A tryptophan on one of the target's helices is the landmark of this site, with methionine and leucine side chains on one side of it and acidic residues on the other. The target is a nucleotidyltransferase domain-containing protein from Flavobacteriales, and the binder was a 64-residue minibinder that met it with two helices. Nothing here was measured: all structures and outcomes are computed predictions.

Target sequence: MLKNLIAKDREGFKHLCETHEVASLHAFGSSVAGDFNESSDVDLIVDFKAKDPLRFGELMLALWDKLEGFFGRKVDLLTLRSVKNPVMLSEIDRTKLLVYDGSQAQVLV

Starting binder: MSRKLYRRALDIFREDLKEIVDEVKAARDSDDNDEDVFEALMKELNRLFDEVREILDEVALESQ

Predicted starting complex, target first:
């Protein structure tokens, strides 16, 4: 389960999200499925506190690399800016799990 | 994933994002840089986010 990977170093995960100005981080899709395993990719949706497109892009690139390092596997990182399709939003809404809340600097899994 | 419908689009987006972010930073760091050039590059960065949205929307509609 994805939550078990985060629990192995919860403080490191919290620090990683804090230092990249993460406003929210959600897992979704197969990452929250019951058969998540060692060969599963990690599917995440991020939003940042920064609104400037340059800063947003910088943080996204840096966080993407750090998340792959943290999980030891490929991460598919989406933003709320890149998802407007109703079918995709519906799947995300059904499966999404908030794993970090930047307003409280809190890991939620 | 067999359910990783967006993987190739995301790989391309990640590379393109790196390139345009590097170009914007280079333009910003040149203190004699034309503000029109900087704004054009920032517009390209925003367009990239819009393009990946369109690609992801198309993949989600691949029920044809």
């Amino acid at each position: 389960m994805l939550k078990n990977l985060i629990a192995k170093d919860r403080e490191g995960f919290k620090h990683l999200c804090e230092t990249h100005e993460v406003a929210s981080l959600h897992a979704f899709g197969s990452s929250v499925a019951g058969d998540f395993n060692e060969s599963s990719d990690v599917d995440l949706i991020v939003d940042f506190k920064a609104k400037d497109p340059l800063r947003f892009g910088e943080l996204m690139l840096a966080l993407w690399d750090k998340l792959e390092g943290f999980f030891g596997r490929k991460v598919d990182l989406l933003t709320l800016r890149s998802v407007k399709n109703p079918v995709m939003l519906s799947e995300i809404d059904r499966t999404k799990l908030l794993v970090y809340d930047g307003s409280q600097a809190q890991v939620l899994v | 994933m067999s359910r990783k419908l967006y993987r190739r689009a995301l790989d391309i987006f990640r590379e393109d994002l790196k390139e345009i972010v590097d170009e914007v930073k280079a333009a910003r760091d040149s203190d004699d840089n034309d503000e029109d050039v900087f704004e054009a590059l920032m517009k390209e960065l925003n367009r990239l986010f819009d393009e990946v949205r369109e690609i992801l929307d198309e993949v989600a509609l691949e029920s044809q």

Each trial made one or more replacements in the incumbent, the best binder up to that point.

## Trial 1: R14Y+K25R

In the binder's first helix, Arg14 lay against the target's Trp64 and formed salt bridges with its Asp65 and Glu68, while Lys25 touched the target's Leu54 and paired with its Glu58. With R14Y+K25R, the predicted hold on the target was far looser. No reliable pose emerged. Losing the charge at position 14 seems the likelier cause, since K25R conserves charge, but the two were not separated.

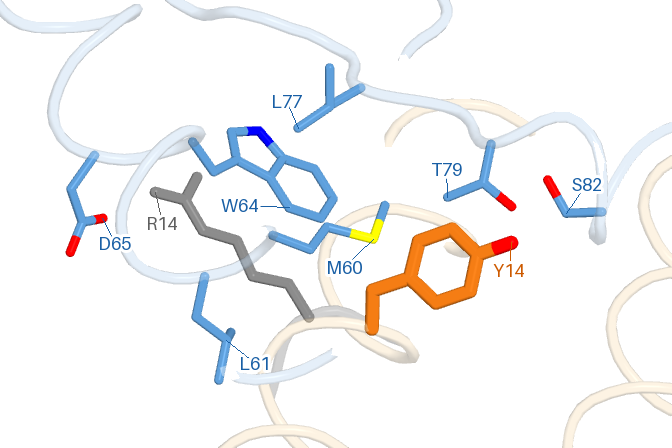
R14Y laid onto the earlier pose near the target's Leu61, Trp64 and Asp65, with the old side chain gray, the new one orange and target residues blue. Throughout, dashed lines are the polar contacts of just the one model drawn; some don't hold up in repeat predictions, and the text doesn't count them.

## Trial 2: F13Y+M42R

The binder's Phe13 rested against the target's Met60 and Trp64, and Met42, in the second helix, against the target's Pro53 and Leu54. Compared with the incumbent, F13Y+M42R was predicted to bind more weakly. Tyr13 kept both neighbors, but Arg42 found no lasting partner. Both replacements brought polar groups to hydrophobic surface, so either could have been responsible.

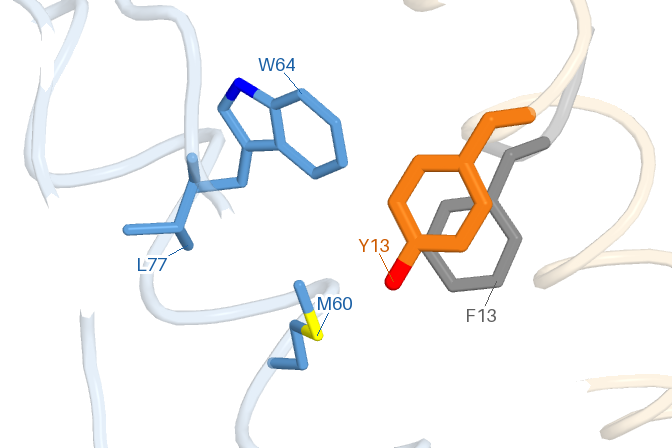
F13Y with the target's Met60, Trp64 and Leu77.

## Trial 3: R7Y+L10I

The binder's Arg7 sat against the like-charged Lys74 of the target, and Leu10 against the target's strand residues Asp76 and Leu78. The R7Y+L10I variant brought no real gain or loss in predicted binding. Tyr7 touched Asp76 instead, and Ile10 added the target's Trp64 to its neighbors. Removing an apparent repulsion and adding hydrophobic contact did not amount to an advantage.

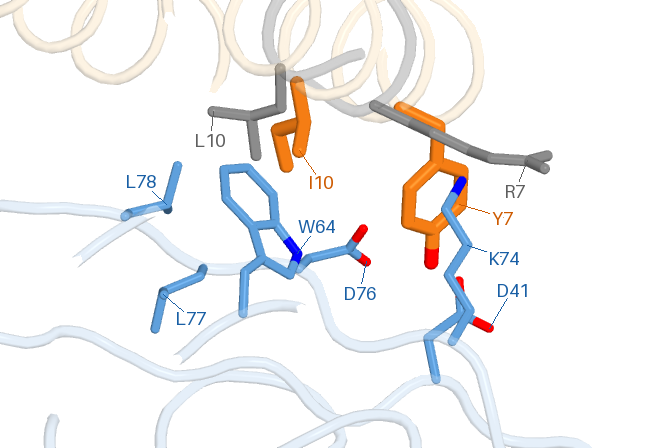
R7Y+L10I with the target's Trp64, Lys74, Asp76 and Leu78.

## Trial 4: Y6M

Tyr6, early in the binder's first helix, had no consistent contact with the target. By prediction, Y6M likely left complex formation unaffected. The methionine only grazed the target's Asp76 and Met88, probably too lightly to matter.

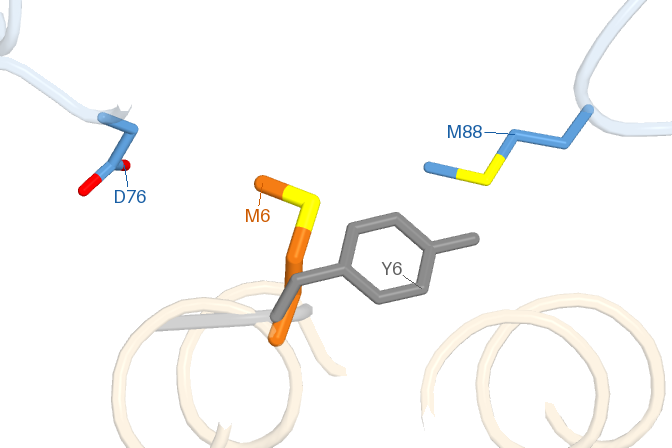
Y6M with the target's Asp76 and Met88.

## Trial 5: F38Y

Phe38, in the binder's second helix, lay away from the target. For F38Y, the model expected binding to rise, and the variant became the incumbent. Tyr38 made no contact either, although the distant binder residue Arg3 gained a salt bridge to the target's Asp76. A subtle adjustment of the helices is possible, but the local contacts do not explain the gain.

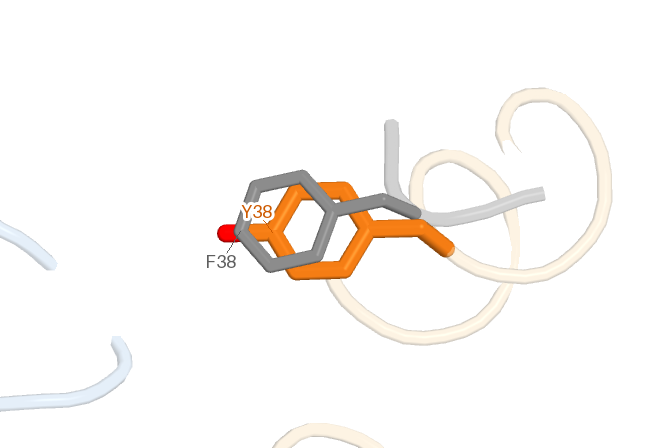
F38Y, with no target residue near enough to be drawn.

## Trial 6: L10F

The binder's Leu10 lay on the target's Asp76 and Leu78. The change to phenylalanine loosened the predicted hold. The ring kept those neighbors and reached the target's Trp64, while the binder's Arg53 lost touch with the target's Ser82. Isoleucine had reached Trp64 without evident penalty, which suggests that the ring was too bulky for this space.

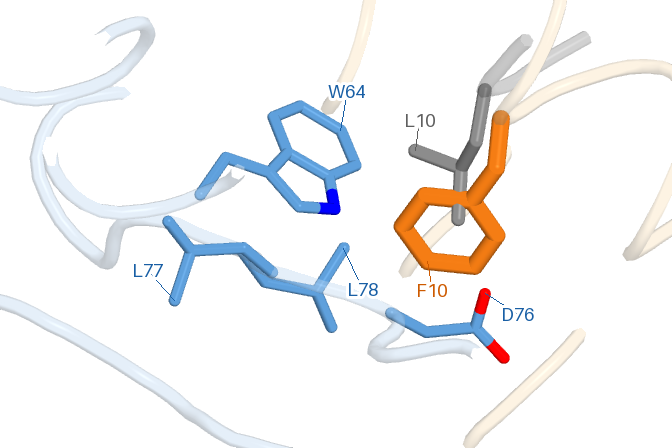
L10F with the target's Trp64, Asp76 and Leu78.

## Trial 7: R3L

Near the binder's N-terminus, Arg3 formed salt bridges with the target's Asp43 and Asp76. R3L came out weaker than the incumbent in predicted binding. Leucine made no stable contact, and a new one between the binder's Tyr6 and the target's Met88 did not compensate. This acidic patch apparently called for a positive charge.

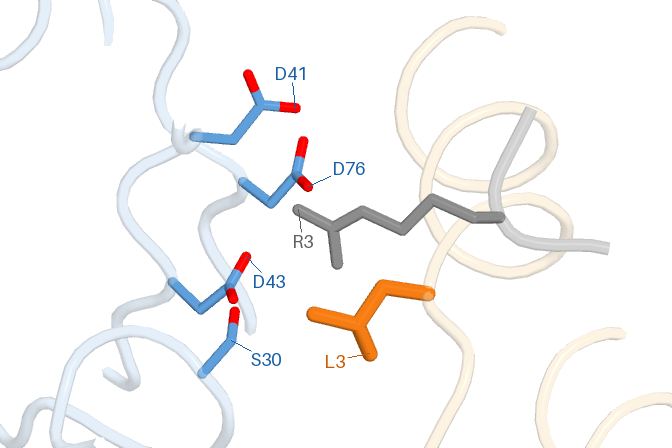
R3L with the target's Ser30, Asp41, Asp43 and Asp76.

## Trial 8: L45E

Leu45, in the binder's second helix, rested on the target's Pro53. The L45E variant was dropped, as it was predicted to bind worse. Glutamate still touched the proline, but the binder's Asn46 no longer did, and its Arg3 lost the bridge to the target's Asp76. A carboxylate probably paid for shedding water against a ring that offered it no polar partner.

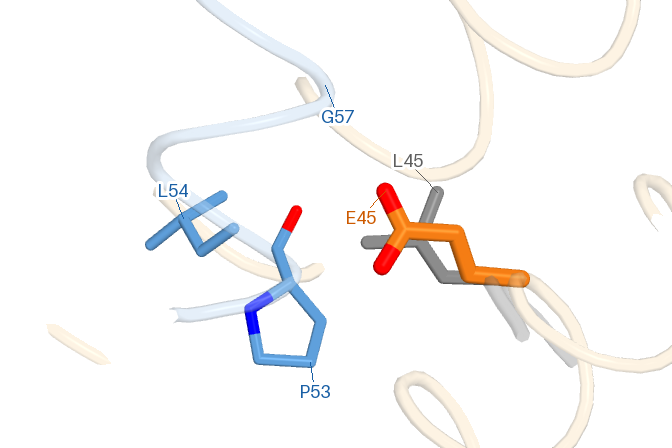
L45E with the target's Pro53, Leu54 and Gly57.

## Trial 9: R28V

The binder's Arg28, late in the first helix, just brushed the target's Leu54. R28V likely disfavored complex formation, according to the prediction. Valine did not reach the target, and the binder's Arg7 came close to the target's like-charged Lys74. So faint a lost contact explains little; valine's low helix propensity may have contributed.

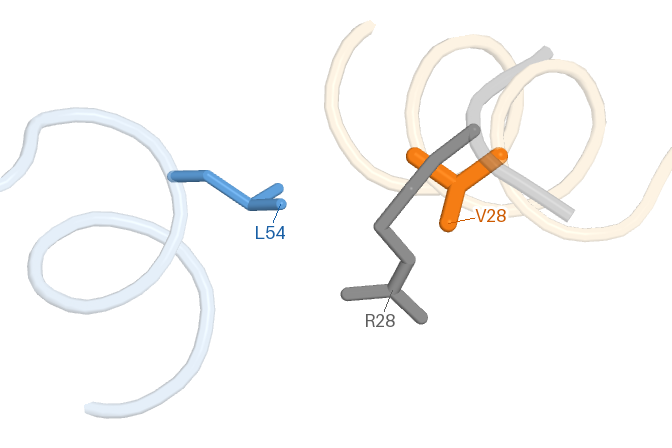
R28V with the target's Leu54.

## Trial 10: R53E

Arg53, in the binder's second helix, touched the target's Ser82, in a loop that also carries Arg81 and Lys84. For R53E, binding was expected to rise, and the replacement was carried forward. Glu53 lay against the target's Val83 and Met88 and hydrogen-bonded to the backbone of its Asn85, while the binder's Leu10 reached the target's Trp64. An acid plausibly suited this basic loop better, and a carboxylate is a good acceptor for a backbone amide.

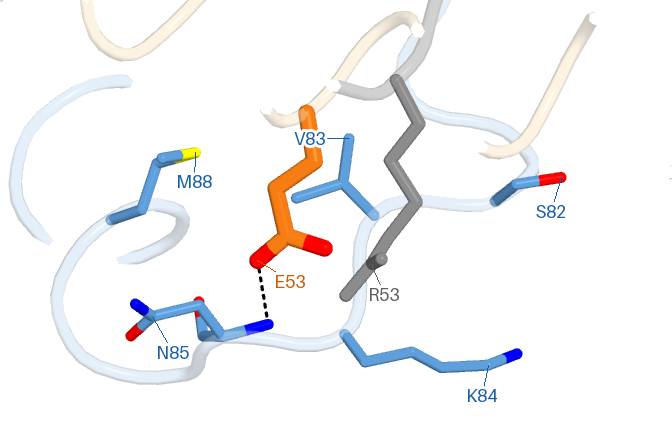
R53E with the target's Ser82, Val83, Lys84, Asn85 and Met88.

## Trial 11: R3K+V59I

The binder's Arg3 bridged the target's Asp43 and Asp76, while Val59, late in the second helix, had no regular partner. Changing them together gave a looser predicted hold. Lys3 kept only Asp43, and Ile59 stayed out of contact. Arginine's broad guanidinium group may span neighboring carboxylates better than lysine's amine, though V59I could share the blame.

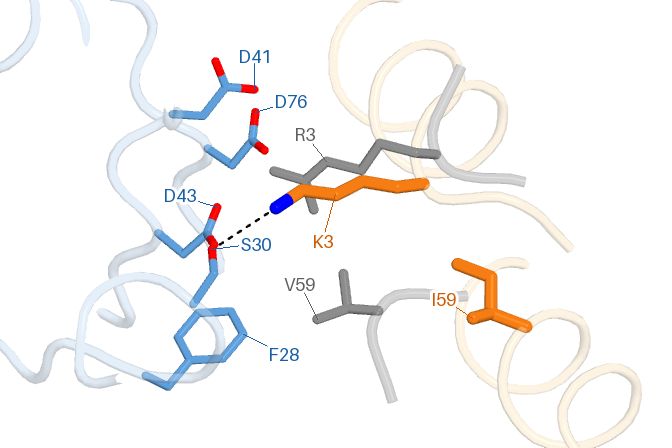
R3K+V59I with the target's Phe28, Asp43 and Asp76.

## Trial 12: R14G

The binder's Arg14 still lay along the target's Trp64 and paired with its Asp65 and Glu68, with the target's Lys74 nearby. Against the incumbent, R14G was predicted to be far weaker. The binder could no longer be placed with confidence. Glycine removed both the packing and the salt bridges, and may also have destabilized the helix.

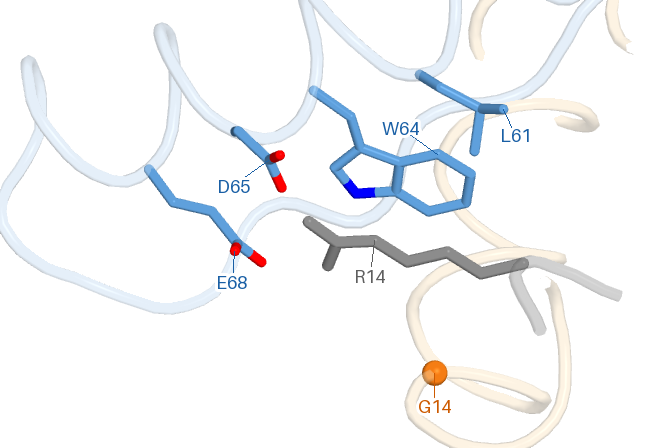
R14G laid onto the earlier pose, with the target's Leu61, Trp64, Asp65 and Glu68.

## Trial 13: V52H+L61K

In the binder's second helix, Val52 touched the target's Thr79, and Leu61 had no persistent contact. The V52H+L61K variant showed neither gain nor loss in predicted binding and was not retained. His52 let go of the target, whereas Lys61 reached its Val87 and the binder's Asp50 paired with its Arg81. These shifts may have cancelled out.

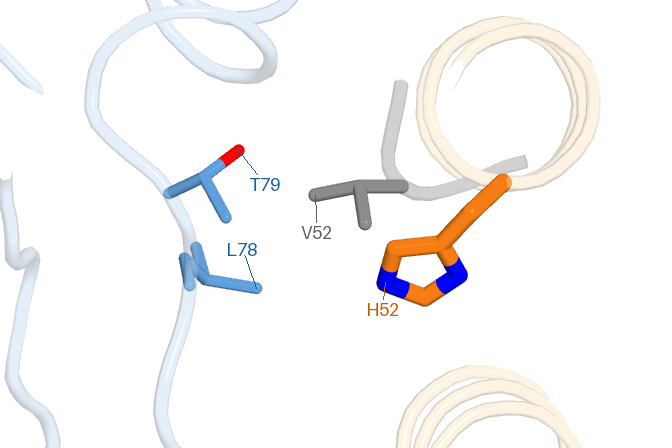
V52H with the target's Leu78 and Thr79.

## Trial 14: F13Y

The binder's Phe13, still against the target's Met60 and Trp64, was now replaced on its own. The prediction was that F13Y strongly disfavored complex formation. Tyrosine kept both neighbors, but the binder's Leu10 lost the target's Trp64, and its Asp50 lost a hydrogen bond to the target's Ser82. The added hydroxyl was probably hard to accommodate in this hydrophobic spot, which may also account for trial 2.

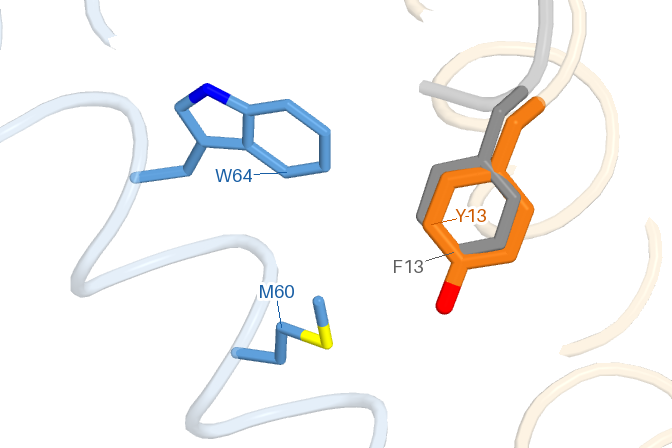
F13Y with the target's Met60 and Trp64.

## Trial 15: F13G+R14Y

The binder's Phe13 and Arg14 both lay against the target's Trp64, the first also touching its Met60 and the second pairing with its Asp65 and Glu68. For F13G+R14Y, the model expected binding to fall steeply. It found no convincing pose, as with the earlier replacements of Arg14. Losing that arginine may have been enough, without the loss of the neighboring ring.

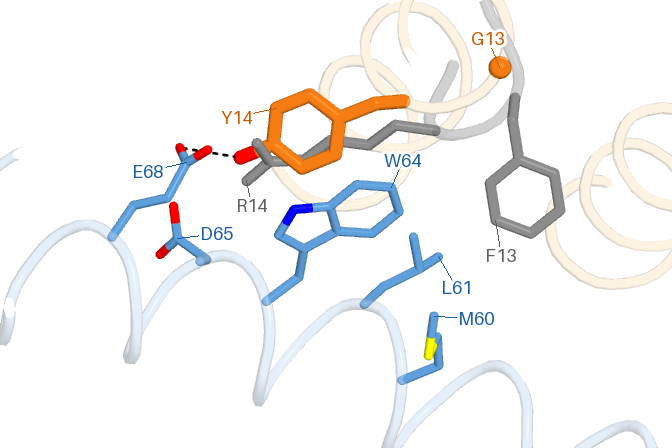
F13G+R14Y with the target's Met60, Trp64, Asp65 and Glu68.

## Trial 16: L10V+V52M

The binder's Leu10 touched the target's Trp64, Asp76 and Leu78, and Val52 touched its Thr79. With L10V+V52M, the predicted hold was tighter, and the pair joined the incumbent. Val10 kept Trp64 and Asp76 but gave up Leu78, which Met52 now reached along with Thr79; the binder's Leu56 also gained the target's Leu80. The longer side chain seems to have covered what the shorter one vacated, though neither can be credited alone.

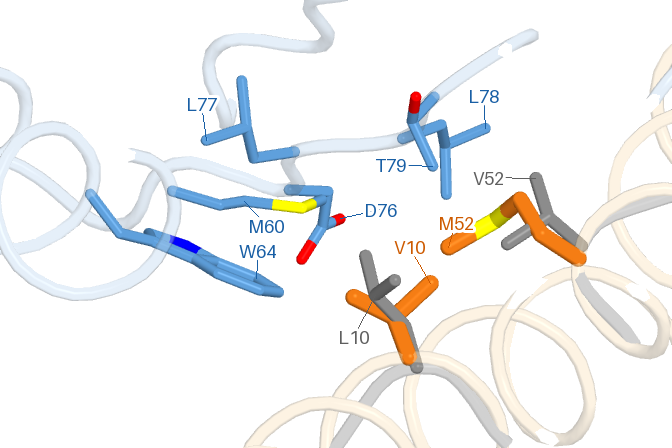
L10V+V52M with the target's Trp64, Asp76, Leu78 and Thr79.

## Trial 17: V21Y

Val21, in the binder's first helix, nestled against the target's Leu54, Gly57 and Leu61. Next to the incumbent, V21Y was far weaker in predicted binding. Tyrosine added the target's Glu58, but the pose shifted, and the binder's Tyr6 and Val10 came away from the target's Asp76. The shallow hollow over the glycine probably had room for valine but not for a ring.

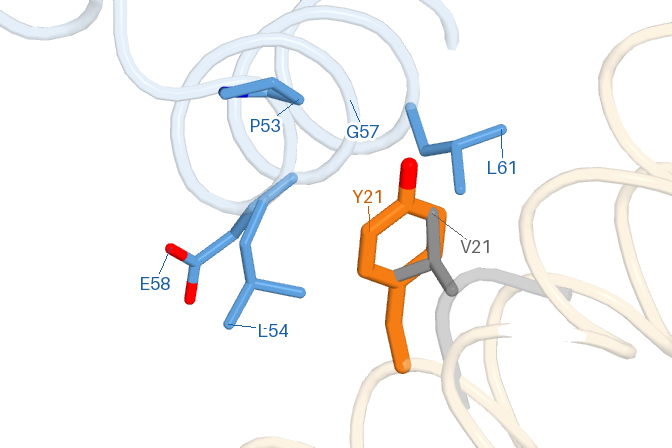
V21Y with the target's Leu54, Gly57, Glu58 and Leu61.

## Trial 18: E58A

The binder's own Glu58, in its second helix, did not engage the target. The E58A variant offered no predicted gain or loss and was set aside. Alanine made no contact either, as would fit a position outside the interface.

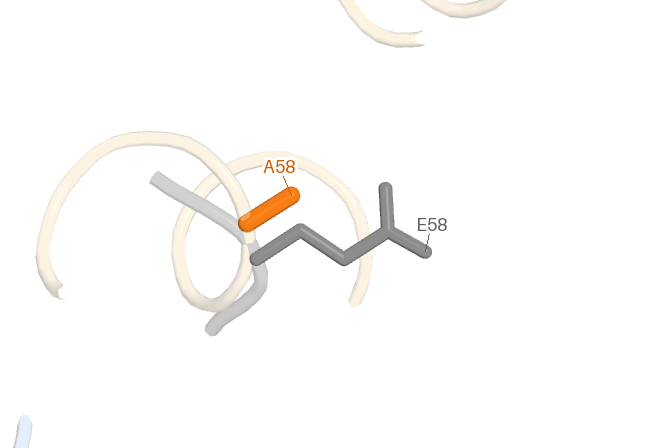
E58A, with no target residue within drawing range.

## Trial 19: V59A

By now the binder's Val59 rested against the target's Phe28. In the prediction, V59A likely left complex formation much as it was, and the incumbent stood. Alanine only skimmed the ring, while the binder's Phe49 regained the target's Pro53. This peripheral contact seems to have contributed little.

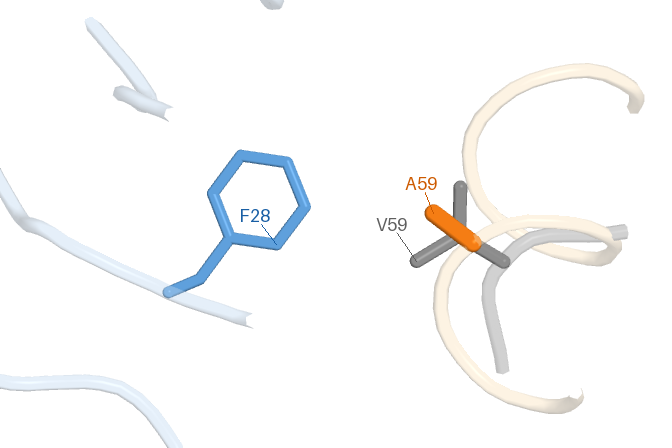
V59A with the target's Phe28.

## The final design

The best design came from trial 16 and carried L10V+F38Y+V52M+R53E. It was predicted to bind far better than the starting binder, with a confidently modelled interface.

Final binder: MSRKLYRRAVDIFREDLKEIVDEVKAARDSDDNDEDVYEALMKELNRLFDEMEEILDEVALESQ

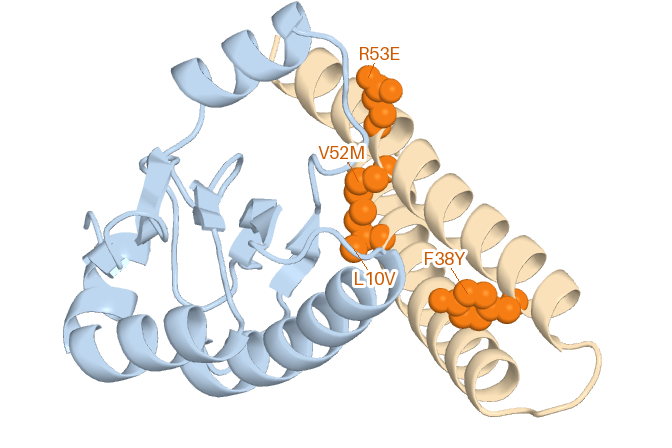
The whole final complex, with the target pale blue, the binder pale orange and side chains that differ from the start as orange spheres.

The predictions favor a binder built around the target's Trp64, with Phe13 against the ring and Arg14 lying along it to reach the target's Asp65 and Glu68. They favor modest aliphatic side chains at binder positions 10 and 21, leucine at 45 against the target's Pro53, and arginine at 3 for the acidic patch at the target's Asp43. On the second helix, they favor glutamate at 53 beside the target's basic loop and, together with Val10, methionine at 52 over the target's Leu78 and Thr79. Tyr38 and Arg28 were also preferred, for unclear reasons.

They argue against any tested replacement of Arg14, a hydroxyl at 13, aromatic bulk at 10 or 21, and an acid at 45. Binder positions 6, 58 and 59 tolerated some change. Reaching more target residues was no guarantee of better predicted binding; size and polarity had to suit the surface.